Side-chain swaps in a minibinder against a bacterial DUF4911 protein

The target was a bacterial DUF4911 domain-containing protein.

Target sequence: MLLRYFRVDRRDIGYFRFTLEAYEGLATLSTLDAQNGIVVLSIPECFAEDVAALLTALAHEMSLTEISFSDDLALPLPLKQETHNDS

Starting binder sequence: MDREELRRKFEEKYEKEKEKFSESELGIAEYAILINFRVLVRVPMSDERKERQIERFFRKVKEFVKEEAEEERND

The predicted pose of the binder on its target:
């Protein structure tokens, strides 16, 4: 079982989980920190390539930032506080 | 299956389903449809598997939309 960690927009967690569930048996999503959008995927090794292709495709549709697990995961690498308020 | 054919399949199924949703549910459903349509455009899957994913998506989307709509009310 492979573990991969991501930071996503909180509002996208449900859509991320639903998209993964539509592909039954590929991966399971668990939320580690809902406030900061930290999730972990449990990926069977035999599906690792299929899940990688799915994640690459999904990254075009929502902000997915893969992060490294460490004992400091409570404070993942900080992103700049940039907003998309260019209107 | 190319992008235009995928779009047509999603639009045909959505057109049949959208009258069953409230206004707030339509927003949730449309975003989920957009994401999954664009994902299927990019993934290297056979046409047969893509068709199965479209059918599975629309079978599950109503429950997902209801759950998301209820969570928004409880916020």
């Amino acid at each position: 079982m492979l573990l991969r960690y991501f930071r996503v927009d909180r509002r996208d967690i449900g859509y991320f989980r639903f998209t993964l569930e539509a592909y039954e048996g590929l991966a399971t999503l668990s939320t580690l920190d809902a406030q900061n959008g930290i999730v972990v995927l449990s990926i069977p090794e035999c599906f690792a390539e299929d899940v990688a292709a799915l994640l690459t495709a999904l990254a075009h549709e929502m902000s997915l930032t893969e992060i490294s697990f460490s004992d400091d995961l409570a404070l993942p690498l900080p992103l700049k506080q940039e907003t998309h308020n260019d209107s | 299956m190319d992008r235009e054919e995928l779009r047509r399949k999603f639009e045909e199924k959505y057109e049949k389903e959208k009258e069953k949703f409230s206004e707030s549910e339509l927003g949730i459903a449309e975003y989920a449809i957009l994401i999954n349509f664009r994902v299927l455009v990019r993934v290297p899957m056979s046409d047969e598997r893509k068709e199965r994913q479209i059918e599975r998506f629309f079978r599950k989307v109503k429950e997902f939309v209801k759950e998301e709509a209820e969570e928004e009310r409880n916020d």

Nothing was tested at the bench, so every structure and every effect on binding described here is a model's prediction.

Round 1 applied I35M/P44E/F64W to the starting binder, and the variant ranked lower. M35 kept the isoleucine's contacts with target Y15 and E61, but E44 did not replace the proline's contact with target A53. W64 lay against target G14, Y15 and F18, as the phenylalanine had, and added a hydrogen bond to the G14 backbone. Binder I28 lost Y15. No single swap could be blamed, and the starting design remained the current lead.

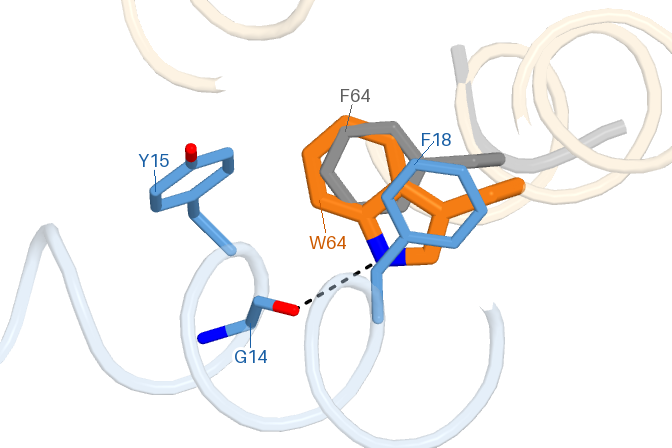
F64W beside target G14, Y15 and F18, with the old side chain in gray, the new one in orange and target residues in blue. The close-ups each come from a single predicted structure, whose polar contacts are dashed; the description keeps to bonds found in a majority of the models.

Round 2 tried V39A, and predicted binding was essentially unchanged. The valine, in the binder's second helix, had rested on target A57 and L58, whereas alanine only grazed that area. Binder N36, L40 and V43 gained contacts with target T19, Y23 and L54, respectively, which may have compensated. The swap was not kept.

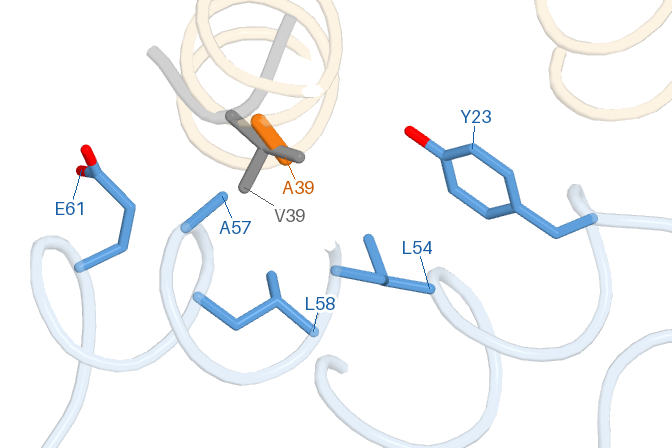
V39A with target Y23, L54, A57, L58 and E61.

In round 3, F64P was predicted to impair binding. The phenylalanine, in the third helix, had covered target G14, Y15 and F18, while proline made no lasting contact. Losing that cover probably mattered, and proline also tends to disturb helices because it lacks a backbone NH.

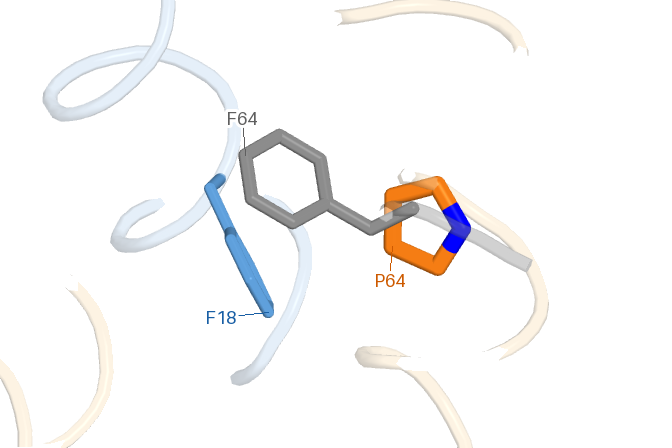
F64P near target F18, with the old binder laid onto the new pose.

Round 4 made the swap F57L, which ranked higher. Both side chains reached target F18 from the third helix. With leucine, binder N36, L40 and V43 settled against target T19, Y23 and L54, while binder K60 drew back from F18. The smaller hydrophobic residue may have let the helices seat better, although V39A had gained the same contacts without benefit. This design became the current lead.

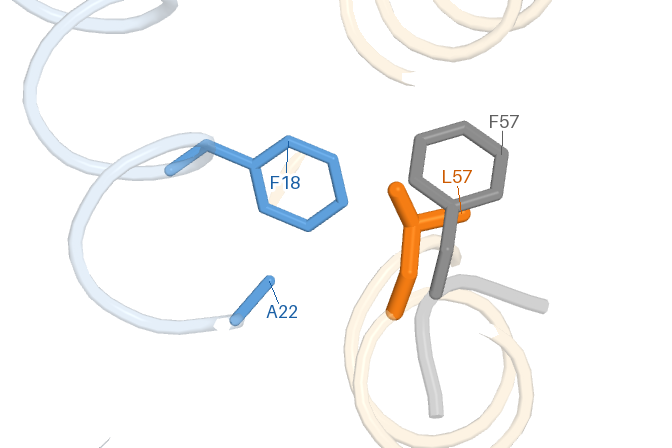
F57L with target F18 and A22.

Round 5 combined P44Y/V61F/F64M and was predicted to bind much more weakly. Y44, in the binder's loop, lost the proline's contact with target A53. Binder F61 only brushed target F18, where valine had fitted closely, and M64 kept F18 but not G14 or Y15. Binder L57 also left F18, the Q53 hydrogen bond to the target Y23 backbone disappeared, and so did the salt bridge from binder R56 to target E24. The third helix seemed to sit less well, though the cause was not isolated.

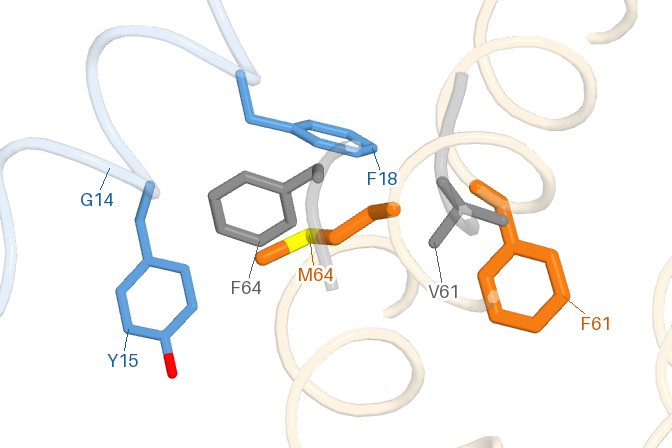
F64M and V61F with target G14, Y15 and F18.

With K60N in round 6, predicted binding was improved. The lysine, in the third helix, had only skimmed target F18 and E21, while asparagine lay against F18. A short, neutral side chain may suit the edge of that ring better than a long, flexible, charged one. The current lead now carried F57L/K60N.

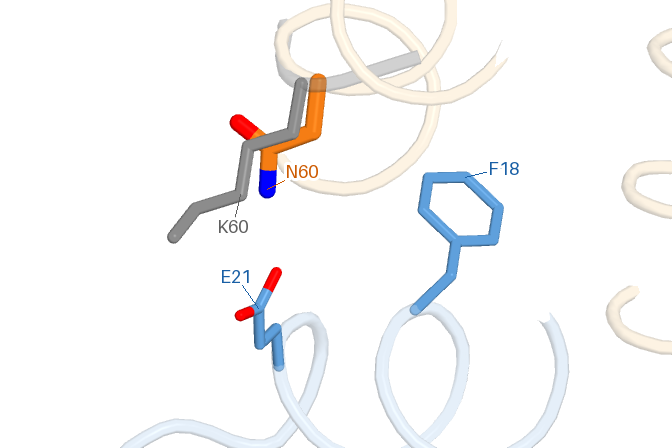
K60N with target F18 and E21.

Round 7 tested I35Q, which ranked far lower. Glutamine, in the second helix, kept the isoleucine's contacts with target Y15 and E61 and added a hydrogen bond to the E61 backbone. However, binder I28 and E68 both lost hold of Y15. The new bond apparently did not make up for looser packing around the tyrosine.

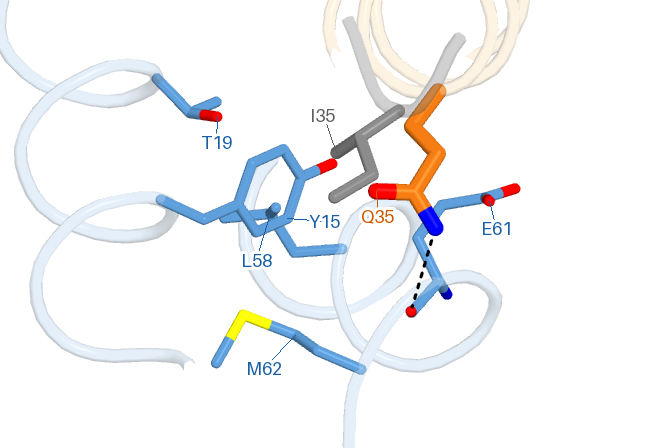
I35Q with target Y15, T19, L58, E61 and M62.

F64V, in round 8, reduced predicted binding. Valine still touched target F18 but no longer reached G14 or Y15. Glycine has no side chain and leaves an open spot on the target helix, which a broad ring can probably cover better than a short, branched residue.

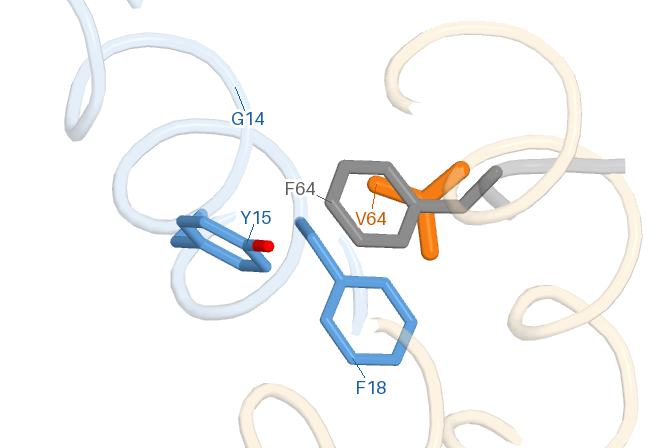
F64V with target G14, Y15 and F18.

Round 9 brought together Y31N/L40P/F64L and ranked far lower. In the current lead, binder Y31 had touched target Y15, L40 had touched Y23, and F64 had spanned G14, Y15 and F18. The variant could not be placed reliably on the target, so its contacts could not be read. Removing two aromatic rings and putting proline into the second helix were all plausible causes.

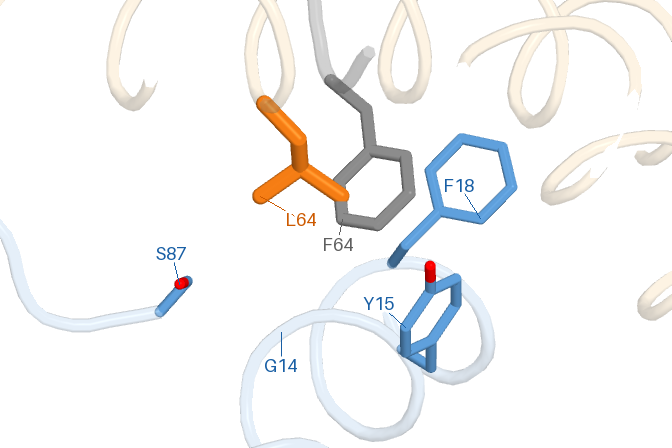
F64L near target G14, Y15 and F18, with the variant laid onto the earlier design's pose.

In round 10, E68D was predicted to weaken binding. The glutamate, far along the third helix, had leaned on target Y15, whereas aspartate made no steady contact. Because the charge was the same, the likely explanation was the shorter reach, perhaps along with aspartate's poorer fit in helices.

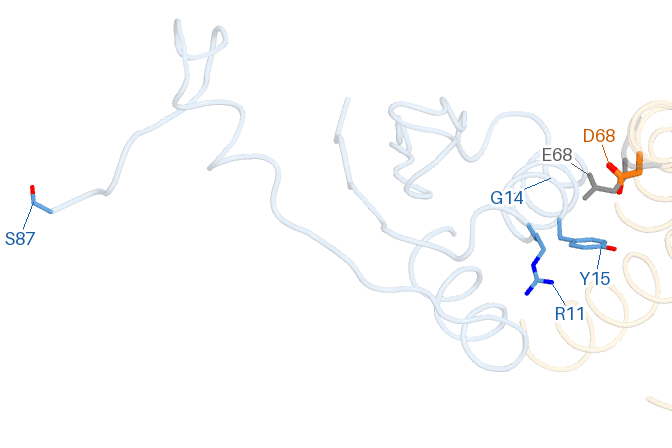
E68D with target R11, G14 and Y15.

Round 11 paired F64Y/E68M, and the design ranked lower. M68 kept the glutamate's contact with target Y15 and added G14, but Y64 retained only F18 from the patch that phenylalanine had covered. Binder N60 also lost F18. Methionine evidently had enough reach, though its effect could not be separated from the tyrosine's.

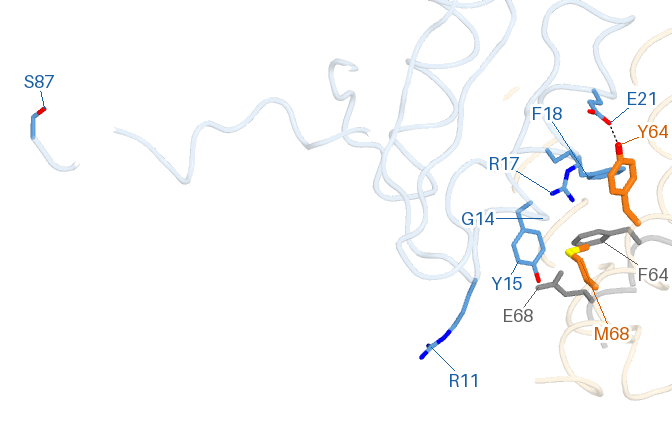
F64Y and E68M with target R11, G14, Y15, R17, F18 and E21.

After I35K/E71R in round 12, predicted binding was about the same. K35 kept the isoleucine's contacts with target Y15 and E61 and formed both a salt bridge and a backbone hydrogen bond with E61. Binder R71 just reached target G14, where the glutamate had made no lasting contact. Meanwhile, binder I28, Y31 and A32 all came away from Y15. The charge pairing may have offset that loss, and the current lead stayed as it was.

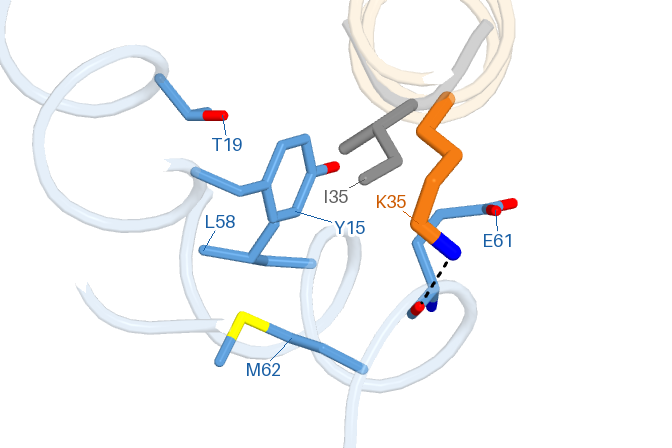
I35K with target Y15, T19, L58, E61 and M62.

Round 13 introduced I33V/E51L/V61L, which was predicted to bind more tightly. Binder positions 33 and 51 had no steady contact with the target before or after. Binder L61 met target F18, as valine had. Leucine might have filled that space better or steadied the helix, but the contacts did not explain the gain or assign it to one swap. All three passed into the current lead.

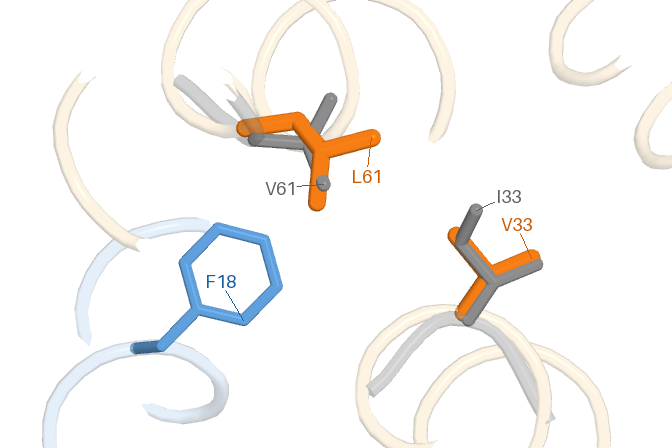
V61L and I33V with target F18.

Round 14 tried I28F/M45Y/N60W, and predicted binding was reduced. Binder F28 extended the isoleucine's contact with target Y15 to G14 and F18, and Y45 stayed on target Y23 like the methionine. W60 spread from F18 to target E21 and A22 and formed a hydrogen bond to the F18 backbone. Yet binder L40 lost Y23, R56 lost A22 and F64 lost Y15. Together, the larger rings seemed to displace existing contacts.

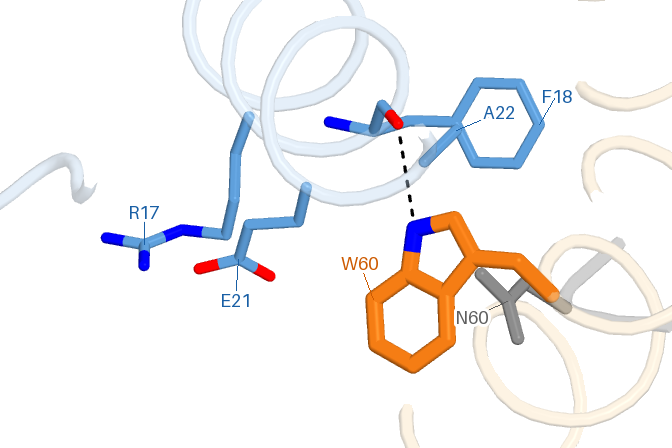
N60W with target R17, F18, E21 and A22.

In round 15, F64Y alone ranked far lower. Tyrosine touched target G14, Y15 and F18 just as phenylalanine had, but binder I28 and E68 lost Y15. The added hydroxyl may have been hard to accommodate in this largely nonpolar patch, a reading also consistent with round 11.

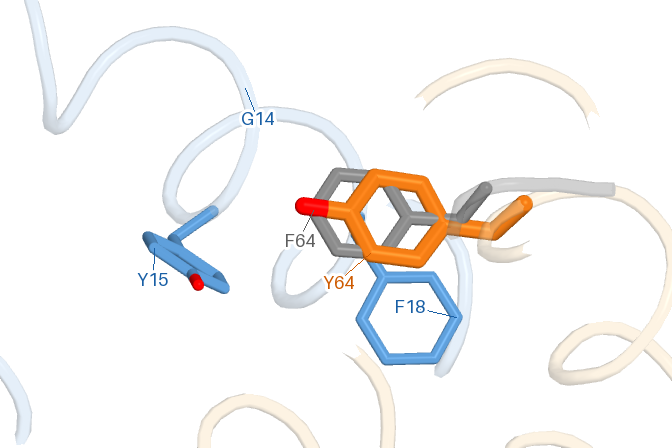
F64Y with target G14, Y15 and F18.

A32L, in round 16, was predicted to impair binding sharply. Alanine and leucine both touched target Y15 and F18 from the second helix, but with leucine, binder I35 lost Y15 and binder L61 lost F18. The space beside the two rings probably had room only for a small side chain.

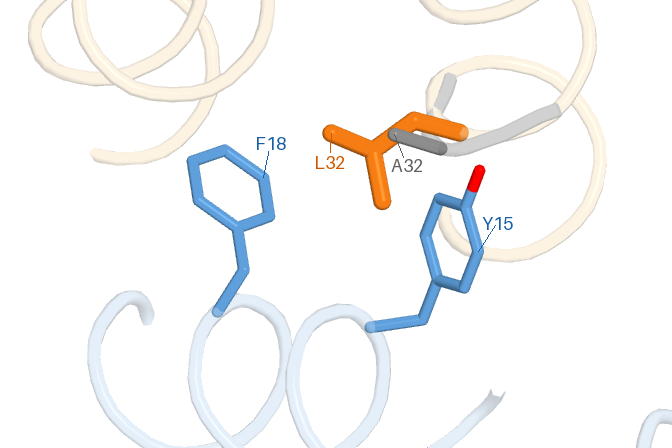
A32L with target Y15 and F18.

Round 17 tested L61A, which ranked lower. Binder A61 still touched target F18, so the loss did not show as a missing contact. A methyl group presumably buried less of the ring than leucine had.

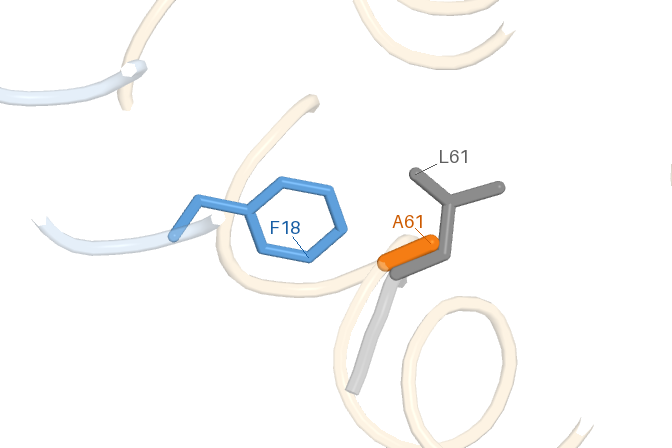
L61A with target F18.

In round 18, V39I/Q53V was predicted to improve binding. Binder I39 kept the valine's contacts with target A57 and L58 and also reached E61. V53, in the third helix, stayed against target Y23 but gave up the glutamine's hydrogen bond to its backbone, and binder L57 gained target A22. Added nonpolar contact may have outweighed the lost bond, though neither swap was tested alone. Both were kept.

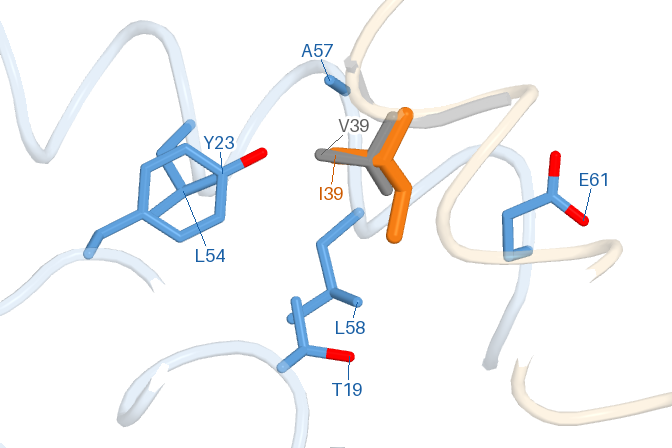
V39I with target T19, Y23, L54, A57, L58 and E61.

That design was the best overall. It carried I33V/V39I/E51L/Q53V/F57L/K60N/V61L, ranked far higher than the start and had a confidently predicted interface.

Final binder sequence: MDREELRRKFEEKYEKEKEKFSESELGIAEYAVLINFRILVRVPMSDERKLRVIERLFRNLKEFVKEEAEEERND

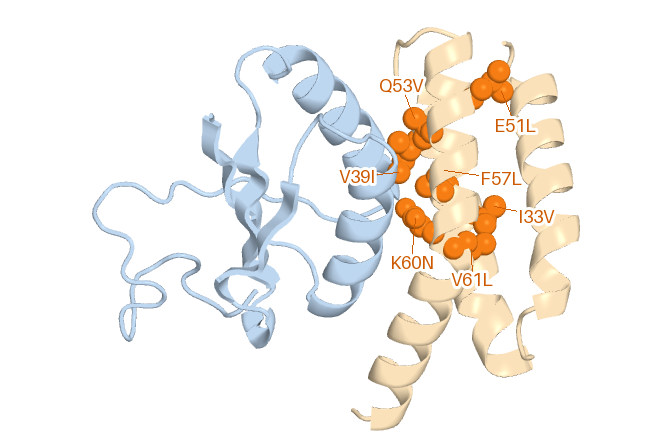
The final complex, with the target in pale blue, the binder in pale orange and the side chains that differ from the start as orange spheres.

The predictions favored a close, mostly nonpolar fit around target Y15 and F18. Binder I28, Y31, A32, I35 and E68 contacted Y15 in leading designs, and L57, N60 and L61 lined F18. F64 spanned both rings and G14, and every design that replaced it ranked lower. Position 32 favored a small residue, 57 leucine over phenylalanine, 60 asparagine over lysine, 61 a medium-sized aliphatic residue, and 68 the reach of glutamate over aspartate. Isoleucine was preferred to glutamine at 35, although lysine paired with target E61 broke even alongside E71R.

Across the rest of the modelled interface, binder L40, M45 and V53 covered target Y23, while I39, V43 and P44 met the nonpolar stretch of target A53, L54, A57 and L58. Position 39 also tolerated alanine. Binder N36 formed a hydrogen bond with target T19, and binder R38, R49 and R56 formed salt bridges with target E61, D50 and E24, respectively, though none of these four was tested by a swap. The predictions argued against extra bulk at 32, a hydroxyl or a shorter side chain at 64, proline in the contact helices, and new hydrogen bonds gained at the cost of packing around Y15.